# Mutating a nanobody against a ChsH2 zinc ribbon protein

The target is the ChsH2 rubredoxin-like zinc ribbon domain-containing protein from Nitrosopumilaceae.

Target sequence: MNFESELKKGIFMISECTHCNETVWPPSEYCNRCFKEVSWGKSPSEGKIMEFSRQNKNYFCLVEIKKGVRIIGSISSGTPNIGQNIRLDRCGIKDGNYFFEMSLI

Starting nanobody, numbered sequentially along the chain: QVQLAESGGGLVQPGGSLRLSCSASGGTPGLIFMGWYRQAPGKQRELVASILMFDPDNTNYADSVKGRFTISRDNVEKRVYLEMNNLKPEDTAVYYCNAWSVFGKYWGQGTQVTVSS

Computed backbone of the complex, before any changes:
């Protein structure tokens, strides 16, 4: 079980070190601090916008899901604001690229 | 981790041209868009141009460079280019490659562009 295989199924998994219990981000099979194996758990479904960028008609948001875990994904509608909450709607791999889709709450 | 490497900067006379290149390595399946920022001495870093890696027609330009600069990309090589034409002294700056990926934002080390007689 690894990050990419679960992401292909639409499942966002977060890794934690089995030794020190620290979140390992970006995802990895081994802790970069302890060099021990990680355990995998499903990500929380909500997060907070830390910043965003507009690319023409598209908004991409940098979102903190939990301490130490930040992702960037697109929003489906509306105009984002810093500090606003989001829900993670979908994730996966399309044409070899990872994606996260989220909505404003 | 995504690593970005710029090349192509240099000294050029007003009216001249340069082509900047930036290659991305590591963690590249997560790339969303790449682009170029620039920072002149005493000024804030500003966006120059950006391009979606999965839709190369989706580009964005600063007003000051529209019609003179062109961003393009090679998604297979994970590389972006900035063709700069009709360069002006106000284009003098350190140009930084930037990438937004699903794992975060990344910056290159910068390449100097100097437009001077």
């Amino acid at each position: 079980m690894n990050f990419e295989s679960e992401l292909k199924k639409g499942i966002f998994m977060i890794s934690e070190c089995t030794h020190c219990n620290e979140t390992v981000w970006p995802p990895s099979e081994y802790c970069n601090r302890c060099f021990k194996e990680v355990s995998w758990g499903k990500s929380p479904s909500e997060g907070k916008i830390m910043e965003f960028s507009r690319q023409n008609k598209n908004y991409f948001c940098l979102v903190e899901i939990k301490k130490g875990v930040r992702i960037i994904g697109s929003i489906s509608s509306g105009t984002p604001n810093i500090g606003q909450n989001i829900r993670l709607d979908r994730c996966g791999i399309k044409d070899g690229n990872y994606f996260f889709e989220m909505s404003l709450i | 981790q995504v690593q970005l490497a710029e090349s192509g900067g240099g000294l050029v006379q007003p009216g001249g041209s340069l082509r900047l290149s930036c290659s991305a390595s590591g963690g590249t399946p997560g790339l969303i868009f790449m682009g170029w920022y620039r920072q002149a001495p005493g000024k804030q870093r500003e966006l120059v141009a950006s391009i979606l890696m999965f839709d190369p027609d989706n580009t964005n330009y600063a007003d000051s460079v529209k019609g003179r600069f062109t961003i393009s990309r090679d998604n297979v090589e994970k590389r972006v280019y900035l063709e700069m034409n009709n360069l002006k002294p106000e284009d003098t700056a350190v140009y930084y490659c930037n990438a937004w990926s699903v794992f975060g934002k990344y910056w290159g080390q910068g390449t100097q562009v100097t437009v001077s007689s």

Every structure and binding outcome here comes from computation, and none has been measured.

## Trial 1: Met53→Trp

Met53→Trp in CDR2 raises predicted affinity and becomes part of the working design. Neither side chain touches the target consistently. Nearby, the binder's Phe54 gains packing on target Asn97, while its Phe103 loses target Pro26. The larger ring may help indirectly by settling CDR2, but the contacts give no clear explanation.

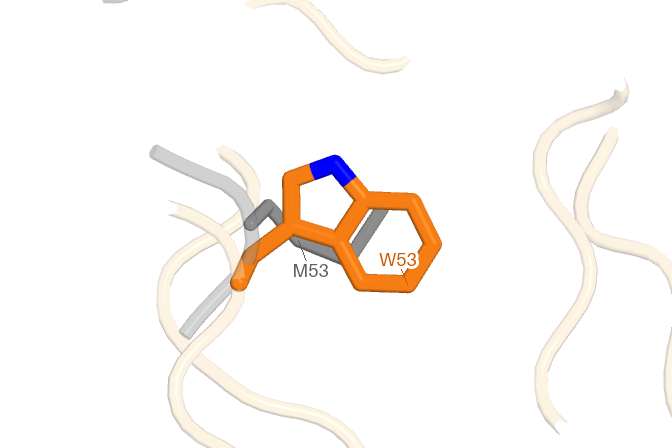
Met53→Trp, with the old side chain gray and the new one orange; target residues, blue in these close-ups, are too distant to appear. In every panel, a dashed line is a polar contact in that particular model; the text follows the consensus of the predictions, so the two can differ.

## Trial 2: Pro29→Ser

With Pro29→Ser in CDR1, predicted affinity is essentially unchanged, and the working design keeps proline. Both residues pack on target Tyr98 and make a backbone-to-backbone hydrogen bond with it, so the proline ring appears dispensable.

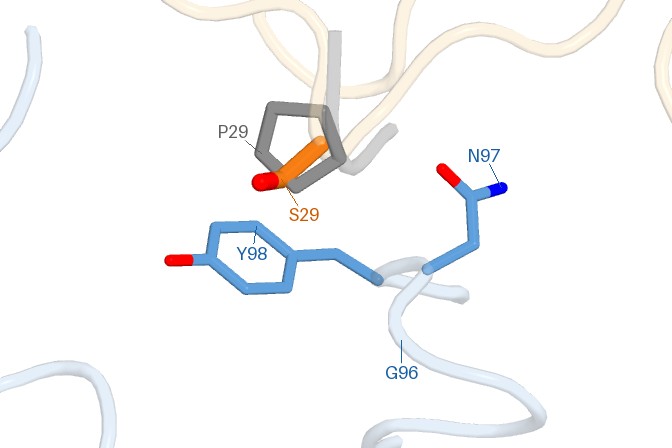
Pro29→Ser beside target Gly96, Asn97 and Tyr98.

## Trial 3: Lys105→Arg

Predicted affinity falls with Lys105→Arg in CDR3. Lysine both packs against target Glu51 and forms a salt bridge with it, whereas arginine keeps only the salt bridge. The broad guanidinium group probably fits less snugly despite carrying the same charge, and lysine stays.

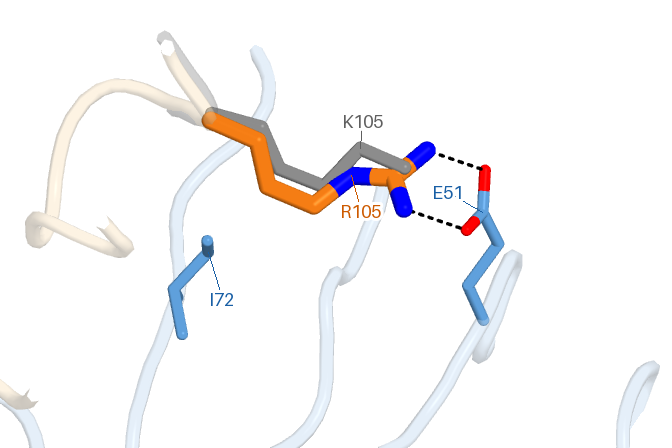
Lys105→Arg with target Glu51 and Ile72.

## Trial 4: Val102→Leu

Val102→Leu in CDR3 makes predicted affinity fall sharply, leaving no reliable model of the complex. Valine packs on target Tyr98 and Phe100 while its backbone hydrogen-bonds to that of target Ile72. Leucine is also hydrophobic, but its extra reach may push those backbones apart.

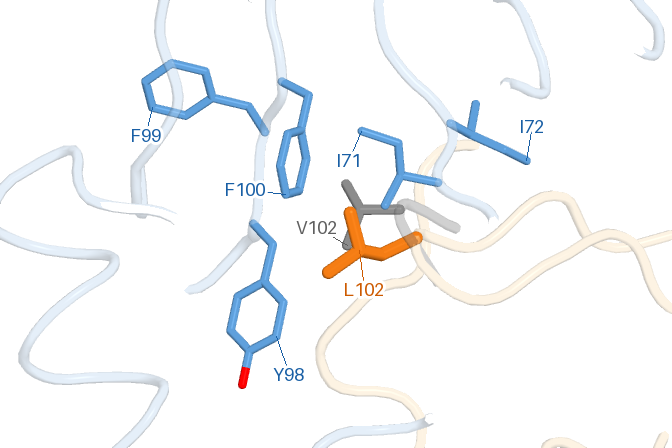
Val102→Leu among target Ile71, Ile72, Tyr98, Phe99 and Phe100.

## Trial 5: Val102→His

Val102→His also brings a steep fall in predicted affinity, and the binding mode becomes uncertain. Histidine would put a larger, polar ring where valine meets target Tyr98 and Phe100. The site seems to favor a compact hydrophobe, so valine remains.

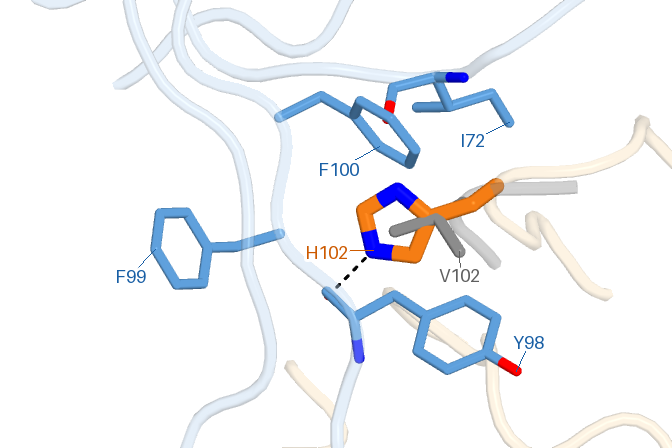
Val102→His near target Ile72, Tyr98, Phe99 and Phe100.

## Trial 6: Leu52→Tyr

Leu52→Tyr in CDR2 lowers predicted affinity and is set aside. Tyrosine keeps leucine's packing on target Phe60, adds packing on Gln55, and hydrogen-bonds to the target's Asn58 and Gln55 backbone.

Elsewhere, the binder's Phe103 regains target Pro26, but its Phe33, Thr59 and Trp100 lose contact with target Ser53, Asn56 and Glu51, respectively. Accommodating the ring may cost more than its new contacts repay.

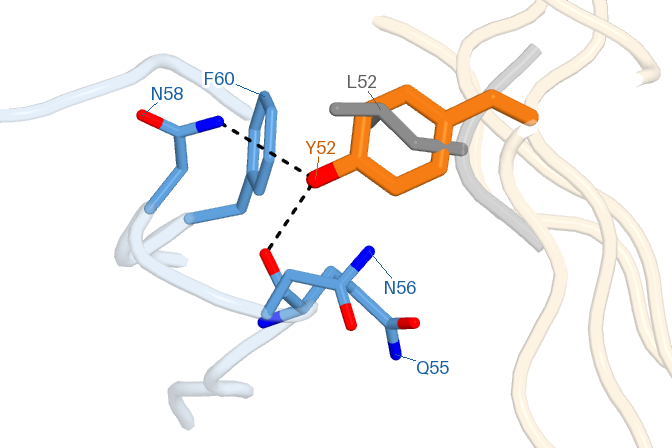
Leu52→Tyr with target Gln55, Asn56, Asn58 and Phe60.

## Trial 7: Trp100→Leu

Predicted affinity falls a long way with Trp100→Leu in CDR3. Tryptophan spans target Glu51, Phe52, Ser53, Phe60 and Ile72, of which leucine reaches only Ile72. The binder's Phe103 and Lys105 also lose packing on target Phe3 and Glu51. The broad indole appears to anchor the loop across the target's strands, and it stays.

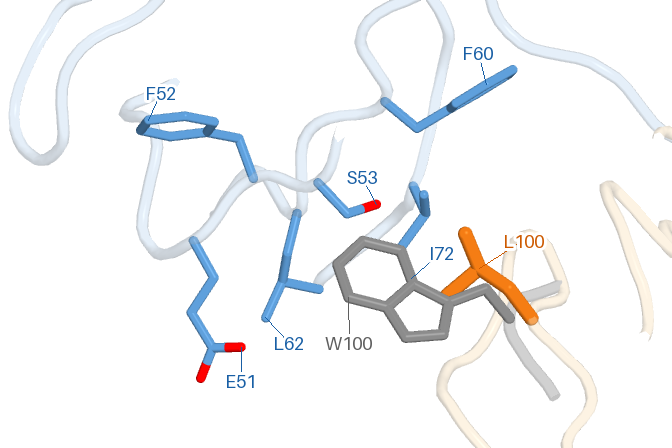
Trp100→Leu against target Glu51, Phe52, Ser53, Phe60, Leu62 and Ile72.

## Trial 8: Pro29→Ile

Pro29→Ile in CDR1 causes a large fall in predicted affinity, and the nanobody can no longer be placed with confidence. Proline and serine both allow the backbone hydrogen bond to target Tyr98. Isoleucine's bulkier, β-branched side chain may crowd that approach or change the loop's shape.

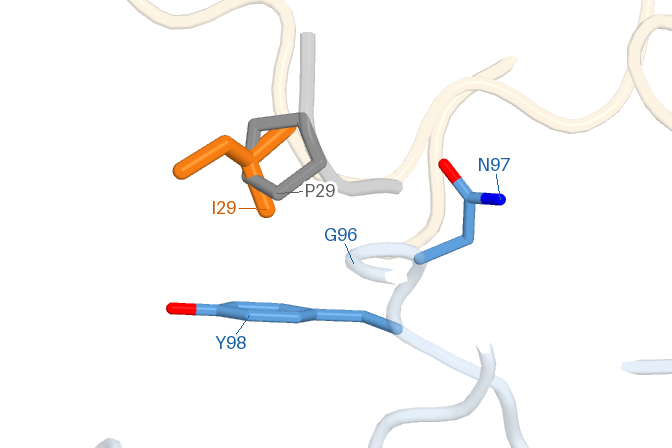
Pro29→Ile beside target Gly96, Asn97 and Tyr98.

## Trial 9: Pro29→Thr and Ile32→Trp

Together, Pro29→Thr and Ile32→Trp in CDR1 send predicted affinity far down, with no dependable bound structure. Threonine again puts a β-branch beside target Tyr98, and tryptophan adds considerable bulk where isoleucine packs on target Phe60 and Ile72. Either could be responsible, and neither is kept.

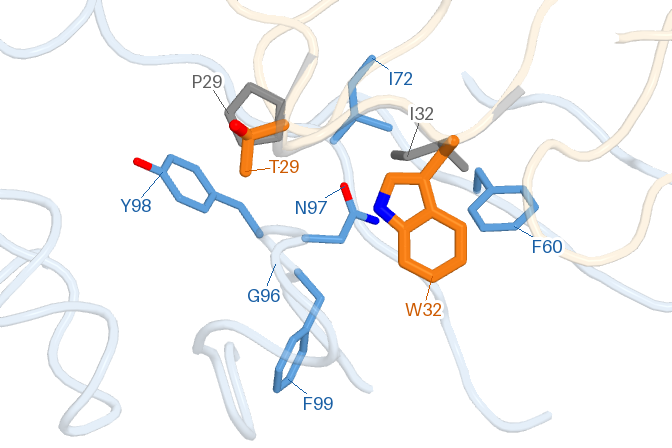
Pro29→Thr and Ile32→Trp laid onto the earlier design's pose, near target Phe60, Ile72 and Gly96 through Phe99.

## Trial 10: Leu52→Met and Val102→Tyr

Predicted affinity falls heavily when Leu52→Met in CDR2 is combined with Val102→Tyr in CDR3. No trustworthy pose remains to show whether methionine keeps leucine's contact with target Phe60. Tyrosine beside target Tyr98 and Phe100 fits the pattern of larger residues faring poorly at binder position 102, though this pair cannot separate the causes.

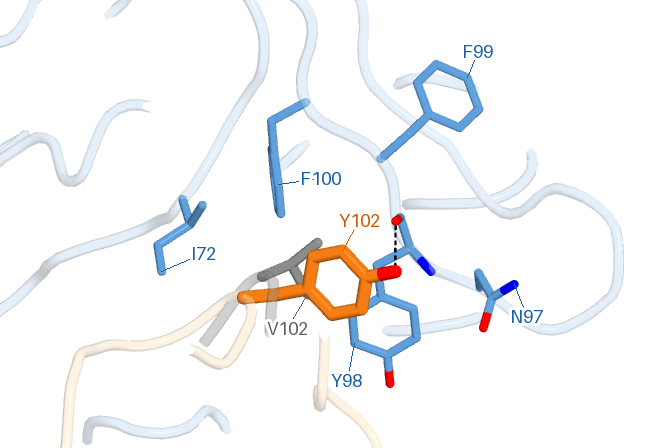
Val102→Tyr among target Ile72 and Asn97 through Phe100.

## Trial 11: Gly30→Asp

Gly30→Asp in CDR1 lowers predicted affinity greatly, so glycine stays. Glycine's backbone hydrogen bond to target Asn97 gives way to aspartate packing on target Tyr98, while the binder's Pro29 loses its own packing there. A carboxylate is costly to strip of water, which may make it a poor neighbor for that aromatic ring.

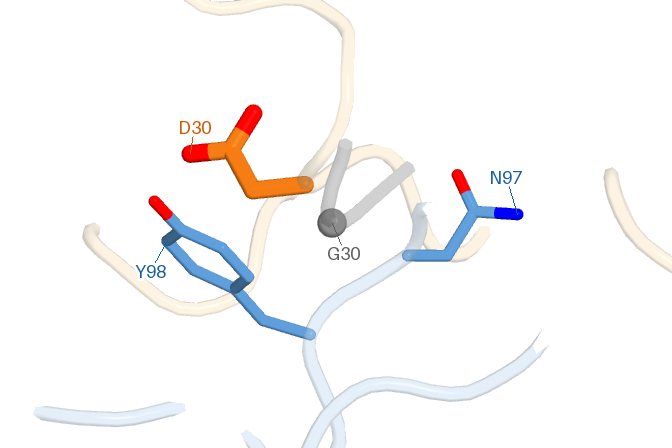
Gly30→Asp with target Asn97 and Tyr98.

## Trial 12: Leu31→Ser

A large fall in predicted affinity follows Leu31→Ser in CDR1, and the modelled binding position becomes unreliable. Leucine contacts target Asn97 through a backbone hydrogen bond, which serine could also make, so the contacts do not explain the loss. Perhaps a hydrophobic side chain here supports the loop's shape.

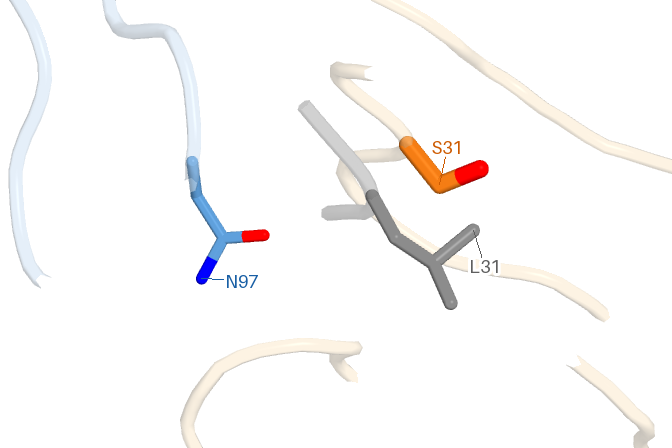
Leu31→Ser near target Asn97.

## Trial 13: Ser50→Arg

Predicted affinity rises with Ser50→Arg in CDR2, and the working design now carries Arg50 alongside Trp53. Serine hydrogen-bonds only to target Gln55. Arginine keeps that link, reaches target Ser53 and the Arg54 backbone, and bonds to Gln55 through its own backbone too.

The binder's Asn58 and Asn60 also gain contacts with target Gln55, although its Phe33, Thr59 and Trp100 give up some elsewhere. A long hydrogen-bond donor seems well suited to this polar strand.

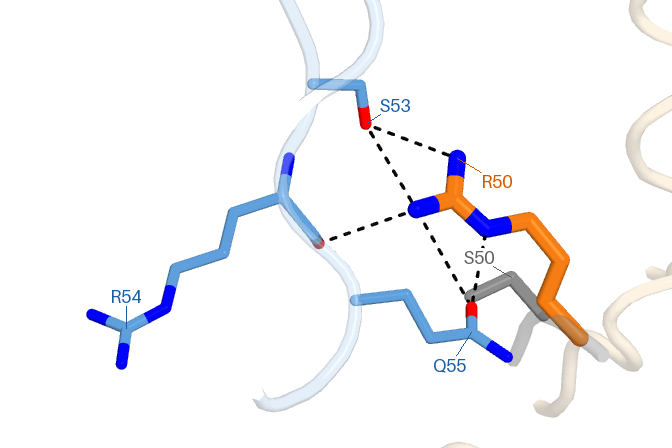
Ser50→Arg along target Ser53, Arg54 and Gln55.

## Trial 14: Ser101→Val and Phe103→Leu

The CDR3 pair Ser101→Val and Phe103→Leu lowers predicted affinity and is dropped. Serine and valine both merely graze target Ile72. Leucine keeps phenylalanine's packing on target Trp25 and Tyr98, adding Phe100 and a backbone hydrogen bond to Trp25, but loses Phe3, Pro26 and Pro27. Poorer coverage of this hydrophobic patch is a plausible cause, although valine could contribute.

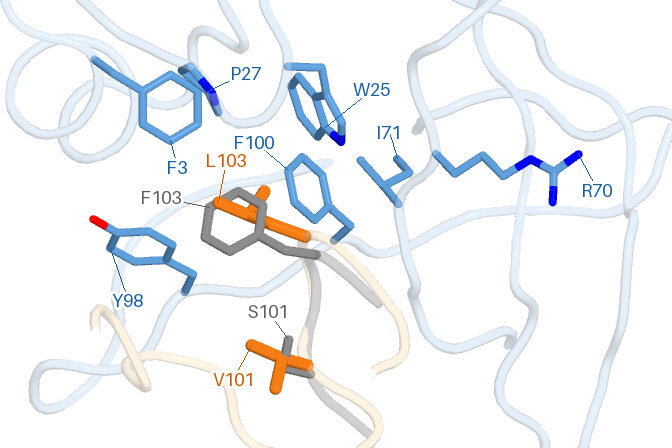
Ser101→Val and Phe103→Leu with target Phe3, Trp25, Pro27, Arg70, Ile71, Tyr98 and Phe100.

## Trial 15: Arg50→Gln and Lys105→His

With Arg50→Gln in CDR2 and Lys105→His in CDR3, predicted affinity falls steeply. Glutamine only brushes target Gln55, giving up arginine's hydrogen bonds, and the binder's Asn58 loses its bonds to Gln55 too. Histidine, shorter than lysine and mostly neutral, loses the salt bridge to target Glu51. Both sites weaken at once, so their shares are unknown, and neither mutation is kept.

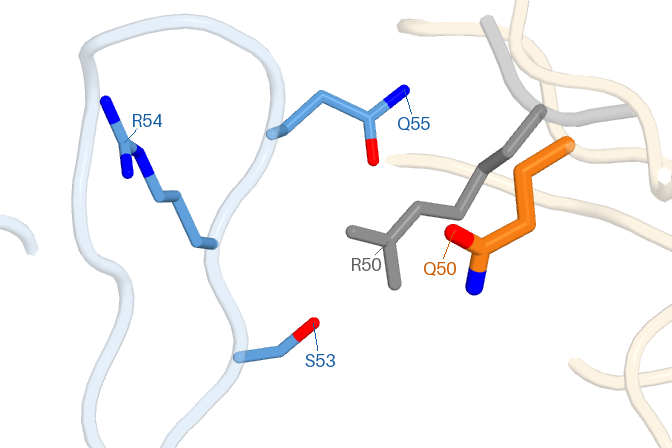
Arg50→Gln beside target Ser53, Arg54 and Gln55.

## Trial 16: Gly30→Asn and Leu31→Ile

Gly30→Asn with Leu31→Ile in CDR1 leaves predicted affinity about level, and the working design is unchanged. Both positions lose their backbone hydrogen bonds to target Asn97. Asparagine instead packs on target Tyr98 and bonds to its backbone as the binder's Pro29 lets go, while isoleucine makes no lasting contact.

The loop seems to trade one attachment for another. That fits the earlier suggestions that position 30 dislikes negative charge and position 31 needs a hydrophobe.

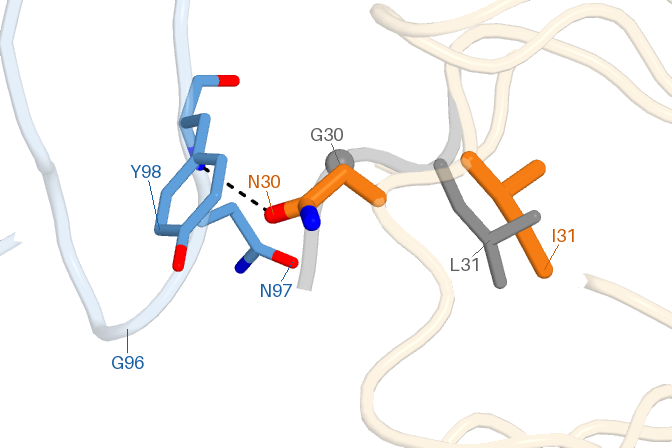
Gly30→Asn and Leu31→Ile near target Gly96, Asn97 and Tyr98.

## Trial 17: Arg50→Phe

Arg50→Phe in CDR2 produces a large fall in predicted affinity, so arginine stays. Phenylalanine packs on target Gln55 but cannot replace the hydrogen bonds along Ser53 to Gln55. The binder's Asn58 and Asn60 lose their Gln55 contacts as well. Arginine's advantage therefore seems to depend on its polar end as well as its size.

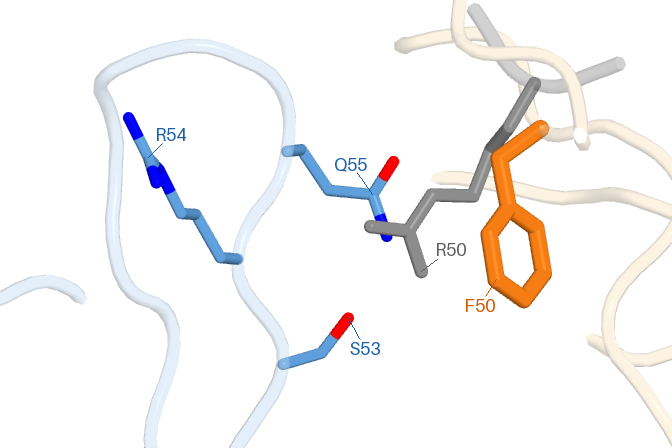
Arg50→Phe against target Ser53, Arg54 and Gln55.

## Trial 18: Pro29→Ser and Phe33→Leu

Predicted affinity rises with Pro29→Ser and Phe33→Leu in CDR1, and both join the working design. Serine preserves proline's contacts with target Tyr98, and leucine preserves phenylalanine's packing on target Gln55 and Phe60. The binder's Thr59 regains its backbone hydrogen bond to target Asn56 and its Trp100 returns to target Glu51, while its Asn60 leaves Gln55.

The smaller leucine may let its neighbors settle closer. Pro29→Ser alone made little difference, but that was before Arg50 arrived, so the credit cannot be firmly assigned.

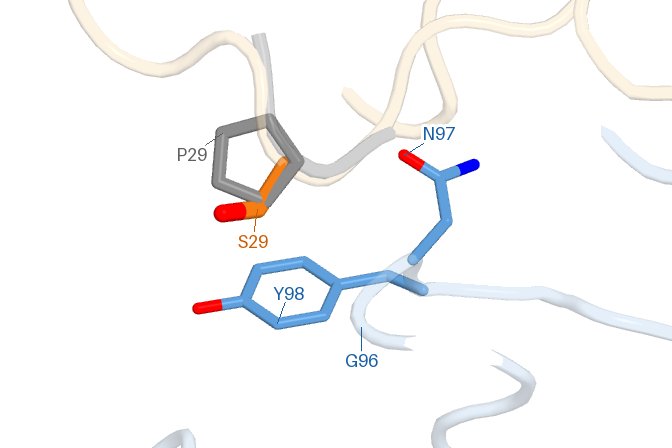
Pro29→Ser with target Gly96, Asn97 and Tyr98.

## The resulting design

The best design carries Pro29→Ser, Phe33→Leu, Ser50→Arg and Met53→Trp. Its predicted affinity is far above that of the starting nanobody, and its interface is modelled with confidence.

Final sequence: QVQLAESGGGLVQPGGSLRLSCSASGGTSGLILMGWYRQAPGKQRELVARILWFDPDNTNYADSVKGRFTISRDNVEKRVYLEMNNLKPEDTAVYYCNAWSVFGKYWGQGTQVTVSS

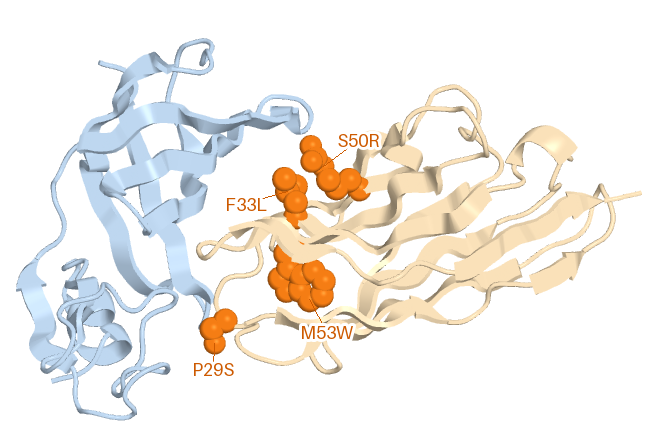
The whole final complex, with the target pale blue, the binder pale orange and side chains that differ from the start as orange spheres.

## What this target wants from a binder

In CDR3, the predictions favor a broad aromatic, Trp100, across target Glu51 to Ser53, Phe60 and Ile72. They favor compact Val102 against target Tyr98 and Phe100, with its backbone paired to Ile72, and Lys105 at target Glu51. Phe103 appears to suit the target's patch around Phe3 and Trp25, though it was only changed in a pair.

In CDR2, they favor a long hydrogen-bond donor, Arg50, along target Ser53 to Gln55, and a modest hydrophobe, Leu52, on target Phe60. Trp53 helps without steady contact. In CDR1, they favor serine or proline at position 29 against target Tyr98, a hydrophobe at 31, and aliphatic Ile32 and Leu33 on target Phe60.

The predictions argue against enlarging Val102, shrinking Trp100, or putting isoleucine at binder position 29, aspartate at 30, serine at 31, phenylalanine at 50 or arginine at 105. As tyrosine at 52 suggests, new contacts at one position are worth little if its neighbors lose theirs.